# Designing a minibinder against a Caudoviricetes head-closure protein

The chemical problem at this site is to cover a greasy patch without leaving its polar rim unsatisfied. The target, a head-closure protein from an unclassified Caudoviricetes phage, presents hydrophobic side chains from helices and strands, bordered by charges and loops with exposed backbone. Everything said here about structure and binding comes from computational prediction, not measurement.

Target sequence: MADQFDYAKTRATVERLLKKFGAAGTVYERAETGGTDALGNALPDTTGKAIAGFITPLLPYSTSTQLTTYERDNVKAGDMYAYFHSEELVDINMLVDANGSTWRVQSIKSLTSNSGVNVFQKLMLRK

Starting binder: SDNIENMSASQLYLMRELLEFYIEQLKEEIREKRKRGEEVNKEDYREDHEDLKPIIKIVKKQAKRKGLSNFGDLEVDNVFDN

The predicted pose of the binder on its target:
Amino acid sequence: MADQFDYAKTRATVERLLKKFGAAGTVYERAETGGTDALGNALPDTTGKAIAGFITPLLPYSTSTQLTTYERDNVKAGDMYAYFHSEELVDINMLVDANGSTWRVQSIKSLTSNSGVNVFQKLMLRK
Amino acid sequence: SDNIENMSASQLYLMRELLEFYIEQLKEEIREKRKRGEEVNKEDYREDHEDLKPIIKIVKKQAKRKGLSNFGDLEVDNVFDN
Repeated sequence: MADQFDYAKTRATVERLLKKFGAAGTVYERAETGGTDALGNALPDTTGKAIAGFITPLLPYSTSTQLTTYERDNVKAGDMYAYFHSEELVDINMLVDANGSTWRVQSIKSLTSNSGVNVFQKLMLRK
Repeated sequence: SDNIENMSASQLYLMRELLEFYIEQLKEEIREKRKRGEEVNKEDYREDHEDLKPIIKIVKKQAKRKGLSNFGDLEVDNVFDN
């Protein structure tokens, strides 16, 4: 049997690694007010999706050794990246609070098995 | 089980990037301890080595099998070097 990669074991290891040099963090959707319907009735507010996990400090793109085609074509001055470990997958346009600012997820690269085990995601972040 | 499979080239490079980040963080922590005059106890890093070595080994092996470059310097044994 060829040496193969154990995604579940690696997921557990990555969790330990990010706990050491990262911190608990949340990637979330902006909560929105419900507003009113055409008759003036209040609509319920929404609480956006929130994904708890472990996140590294924000890193400058000068330290990234492997850019996706999207990152290469779209990264701008001031953009940062971070590694994020969670059960649920982060989506584009979700938010991260860090370094005194709110950052929007512009792109995502995921290390996920064919069976759907997510080990971590690399998030491109923009103010 | 279903979670044991070969990595794609893209996944290998992504994993390498995370491993490089972690190894650099270990080196920085050790450098900071030495600057403060604190003793660096190698036993405090045993679990880091046990976590990293198997992953580094398989990543390098799969990268070599695919003919990928830039995996040769991925190493954790040297974090205590001066």

The 82-residue binder meets the target with an N-terminal loop and two helices. Swaps are always in the binder and are made on the running best, initially the starting design. Target residues are labelled as such.

## Q11E

Predicted affinity for the Q11E variant stays about the same. In helix 1, glutamate keeps glutamine's hydrogen bond to target Y7 and its packing against target L111. It loses the bond to the target T112 backbone, apparently at little cost. Q11 stays.

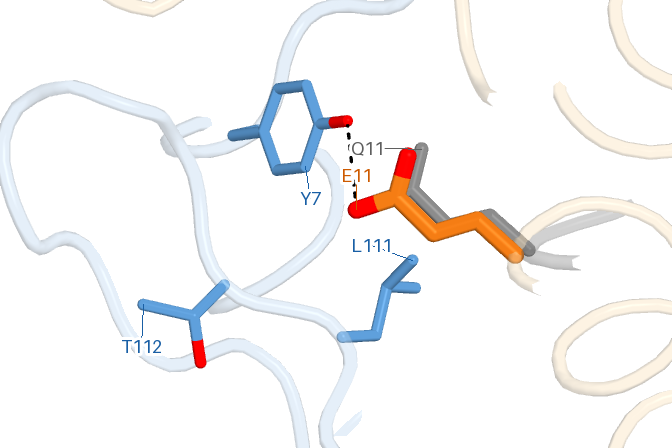
Q11E beside target Y7, L111 and T112, with the old side chain gray, the new one orange and target residues blue. Dashes in these pictures mark polar contacts in a single prediction; the text goes by what most predictions agree on, which may be fewer bonds.

## E17D

With E17D, modelled binding comes out about equal to the running best. E17, in helix 1, forms a salt bridge with target K122 and hydrogen bonds with target S64, Y83 and the backbone of T65 and Q66. The shorter aspartate bonds only to target T65, so that network looks dispensable. The swap is not kept.

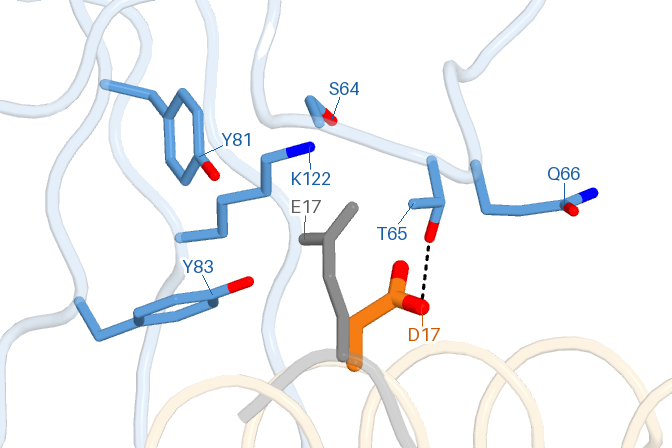
E17D with target S64, T65, Q66, Y83 and K122.

## M7V/F21M/L26M

The M7V/F21M/L26M variant is predicted to bind worse. In the loop, valine still touches target F5 but no longer reaches target L111. In helix 1, M21 retains the phenylalanine's partners and adds others, while M26 loses hold of target F21. Lost hydrophobic packing may be responsible, though no swap is isolated.

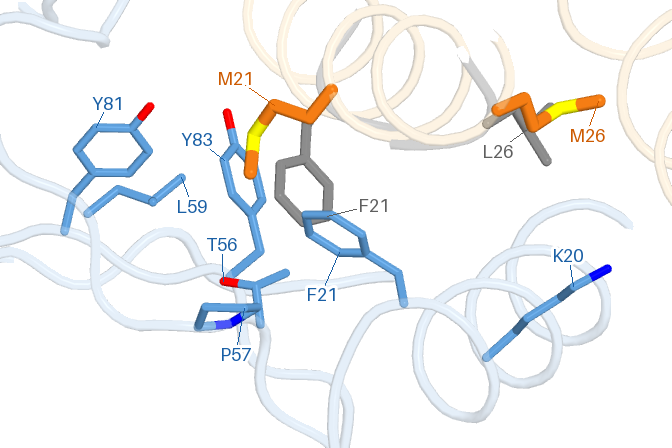
F21M and L26M near target F21, T56, L59 and Y83.

## M7Q/L14I/R16Q

Predicted affinity for M7Q/L14I/R16Q goes down. Q7 hydrogen-bonds to target Y7 and Q16 to target Q66, but Q7, I14 and the unchanged M15 all lose contact with target L111. The new polar contacts plausibly fail to repay uncovering that leucine.

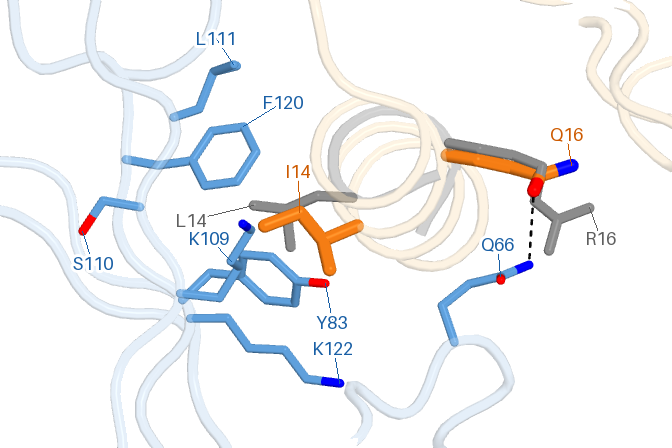
L14I and R16Q with target Q66, K109, L111 and F120.

## N6E/M7Y/Q62M

With N6E/M7Y/Q62M, computed binding comes out far weaker. E6 has no steady partner, and Y7 only grazes the target where methionine sat against target F5 and L111. In helix 2, M62 trades a hydrogen bond to the target D3 backbone for contact with target F5. Binder N3 also loses its backbone pairing with target Y7, suggesting a dislodged loop.

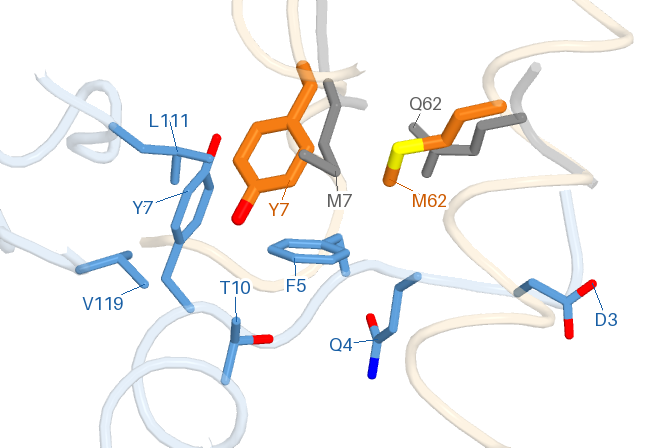
M7Y and Q62M near target D3, F5, Y7 and L111.

## I4L/E47Q/K57R

The I4L/E47Q/K57R variant is expected to bind better. L4 preserves isoleucine's packing on target Q4 and D6 and adds a backbone hydrogen bond to target Q4. In helix 2, Q47 and R57 merely brush target R16 and D3, respectively. Both shift charge in a direction that suits those neighbours, so the credit cannot go to leucine alone. All three swaps enter the running best.

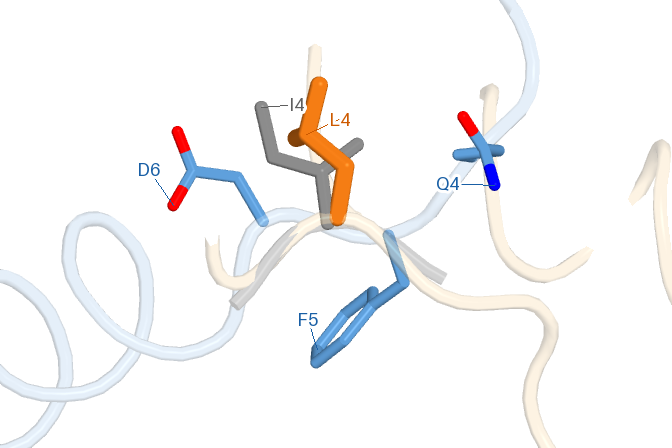
I4L against target Q4, F5 and D6.

## N3D

Predicted affinity for N3D is essentially unchanged. Aspartate loses contact with target A8 but keeps the backbone pairing with target Y7, the hydrogen bond to target S115 and the packing on target V117. Either small polar residue seems to serve, and N3 stays.

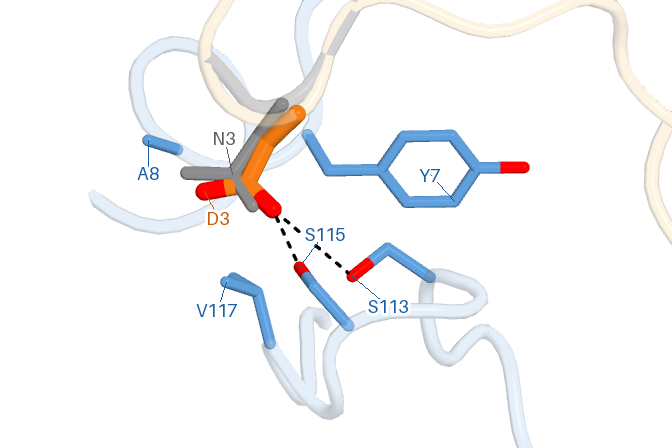
N3D with target Y7, A8, S115 and V117.

## I58V

With I58V, modelled binding roughly matches the running best. The smaller side chain in helix 2 lets go of target D3 but still meets target F5, which may be the more useful contact. I58 stays.

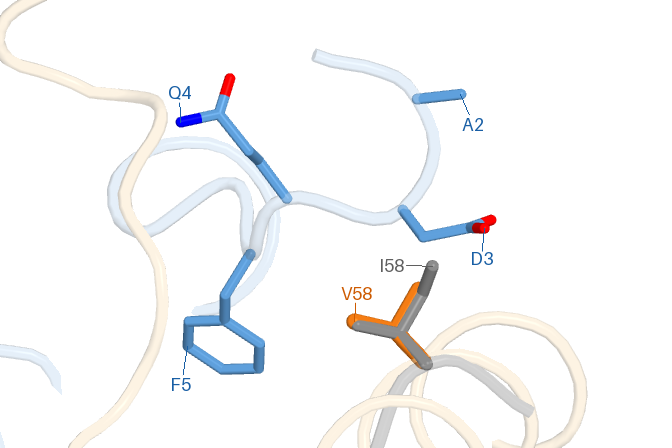
I58V beside target D3 and F5.

## E5I/L14K/D51L

The E5I/L14K/D51L variant is predicted to bind far worse. I5 loses the backbone pairing with target F5 and the contacts with target S113 and N114. K14 finds a salt bridge to target E71, but leaves target L111 and puts positive charge near target K122. L51 gives up helix 2's salt bridge to target R16. Any of these could hurt.

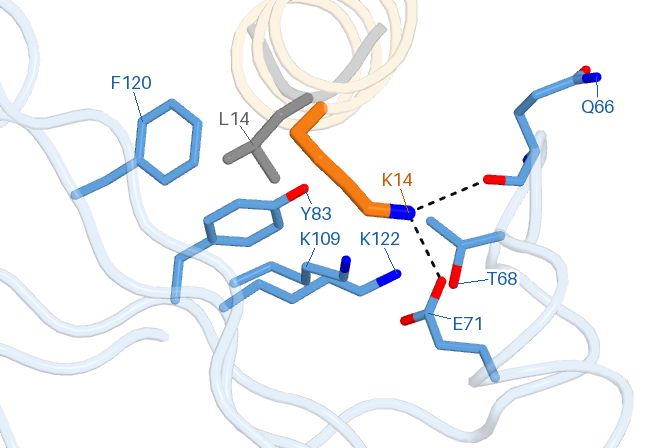
L14K among target E71, K109, F120 and K122.

## Q11W/K61A/Q62T

Predicted affinity for Q11W/K61A/Q62T drops. Tryptophan adds packing on target F5 but loses glutamine's hydrogen bonds, while A61 and T62 abandon target D3. The binder loop also loses backbone pairing with target F5 and Y7, perhaps because the bulky ring crowds it.

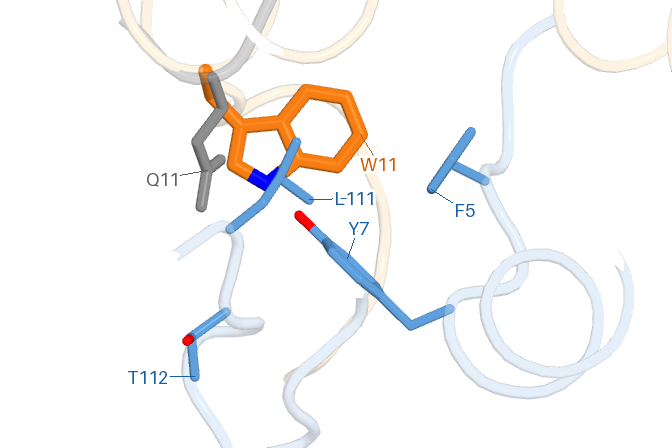
Q11W with target F5, Y7, L111 and T112.

## S10Q

With S10Q, computed binding comes out about even. In this comparison both side chains, near the start of helix 1, only skim target K109, so the extra length appears to buy nothing. S10 stays.

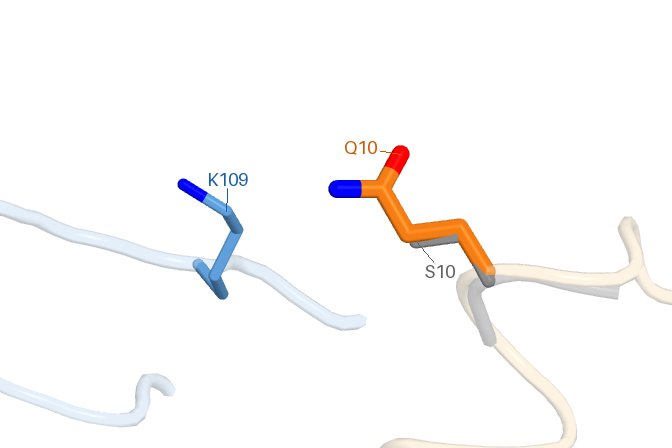
S10Q beside target K109.

## Y22F

The Y22F variant is predicted to bind better. Tyrosine in helix 1 lies against target L17, K20 and F21. Phenylalanine leaves target K20 and picks up target V14 and L18. Removing the hydroxyl likely lets the ring settle into this nonpolar helix face without burying a polar group. Y22F joins the running best.

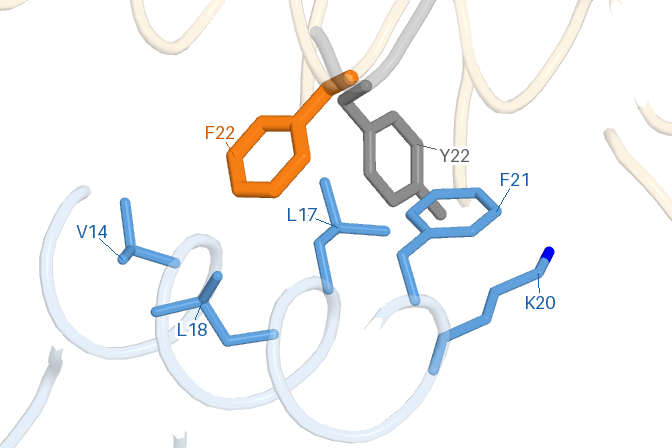
Y22F against target V14, L17, L18, K20 and F21.

## F21W

Predicted affinity for F21W holds about steady. The larger ring keeps target F21 and T56 and exchanges target L59 and Y83 for P57, which looks like an even trade. The running best is unchanged.

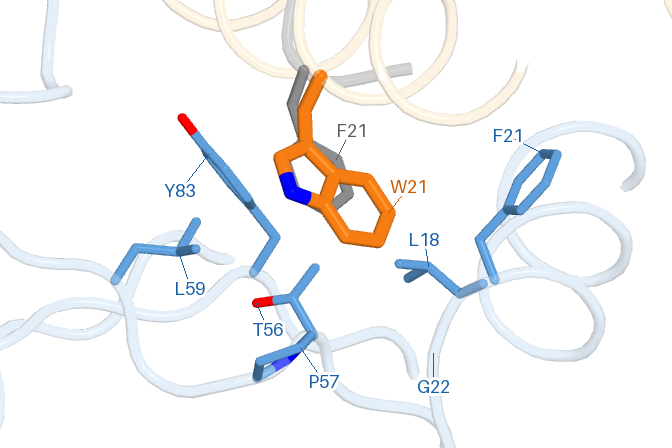
F21W with target F21, T56, P57, L59 and Y83.

## N3D/L4Q/D51E

With N3D/L4Q/D51E, modelled binding comes out level with the running best. Binder D3 preserves the backbone pairing with target Y7, binder Q4 trades its hold on target Q4 for a hydrogen bond to target D6, and E51 keeps the salt bridge to target R16. These positions seem to tolerate suitable polar alternatives, but none is adopted.

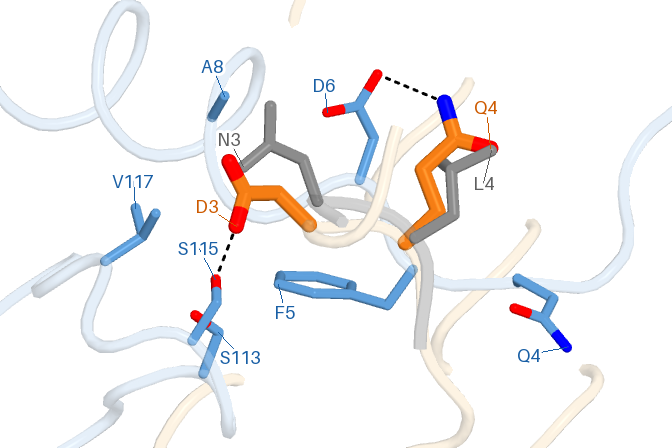
N3D and L4Q near target Q4, D6, S115 and V117.

## E5Q/E17I/D51N

The E5Q/E17I/D51N variant is expected to bind worse. Q5 reproduces most of glutamate's contacts. I17 puts a hydrocarbon into a polar site, losing the hydrogen bonds and the salt bridge to target K122, and N51 loses the bridge to target R16. Since E17D shed the former bridge harmlessly, the latter bridge or the loss of polarity at 17 is a likelier cause.

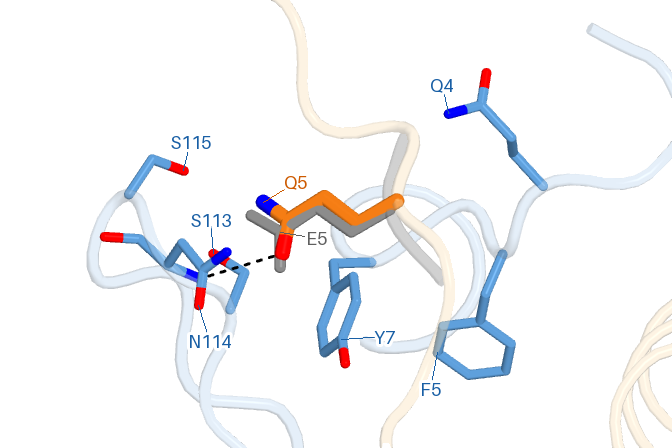
E5Q with target F5, Y7, S113, N114 and S115.

## E5S/Q25W/D48E

Predicted affinity for E5S/Q25W/D48E falls. Serine keeps the backbone pairing with target F5 but no longer reaches target Y7 or the S113–S115 loop. W25, in helix 1, adds contact with target P57. In helix 2, E48 keeps the salt bridge to target K20 but loses that to target R16. The losses presumably outweigh the added packing.

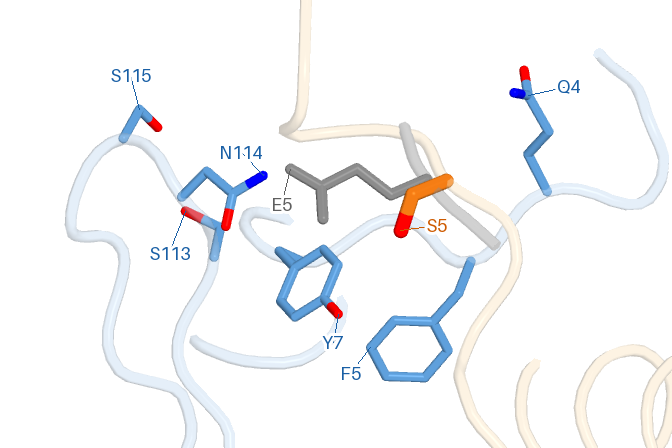
E5S with target F5, Y7, S113, N114 and S115.

## M7L/E17D/F21W

With M7L/E17D/F21W, predicted binding comes out stronger. L7 sits against target F5 and Y7 instead of F5 and L111, which binder L14 and M15 still cover. D17 again bonds to target T65, W21 reaches target P57, and binder N3 gains hydrogen bonds to target S113 and S115. E17D and F21W were each neutral alone, which points to M7L or to the combination, but leucine is never tested separately. All three are kept.

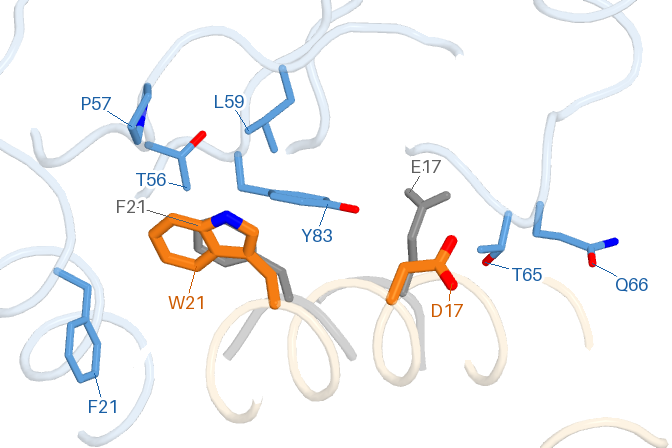
F21W and E17D with target F21, T56, P57 and T65.

## What this target wants

The best design carries I4L/M7L/E17D/F21W/Y22F/E47Q/K57R. It is predicted to bind far better than the start, with a confidently modelled interface.

Final binder: SDNLENLSASQLYLMRDLLEWFIEQLKEEIREKRKRGEEVNKEDYRQDHEDLKPIIRIVKKQAKRKGLSNFGDLEVDNVFDN

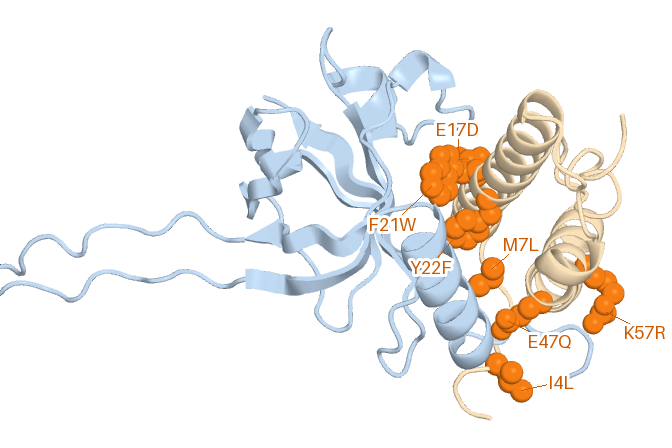
The final complex, with the target pale blue, the binder pale orange and the changed side chains as orange spheres.

The predictions favor a binder loop that pairs its backbone with target F5 and Y7. That goes with asparagine or aspartate at binder position 3, a long polar side chain at 5 and leucine at 7.

In helix 1, they favor nonpolar residues at 14, 15 and 18 over target L111, F120 and V14, an aromatic at 21, and phenylalanine over tyrosine at 22, the only improvement traced to a single swap. Position 17 accepts either acid. In helix 2, the favored designs keep acids at 48 and 51 facing target R16 and K20, an aliphatic residue at 58 against target F5, and K61 and Q62 beside target D3.

The changes to avoid appear only in combined swaps, so the case against each is tentative: disturbing the loop pairing, uncovering target L111, placing lysine at binder position 14, and removing the acids at 17 and 51.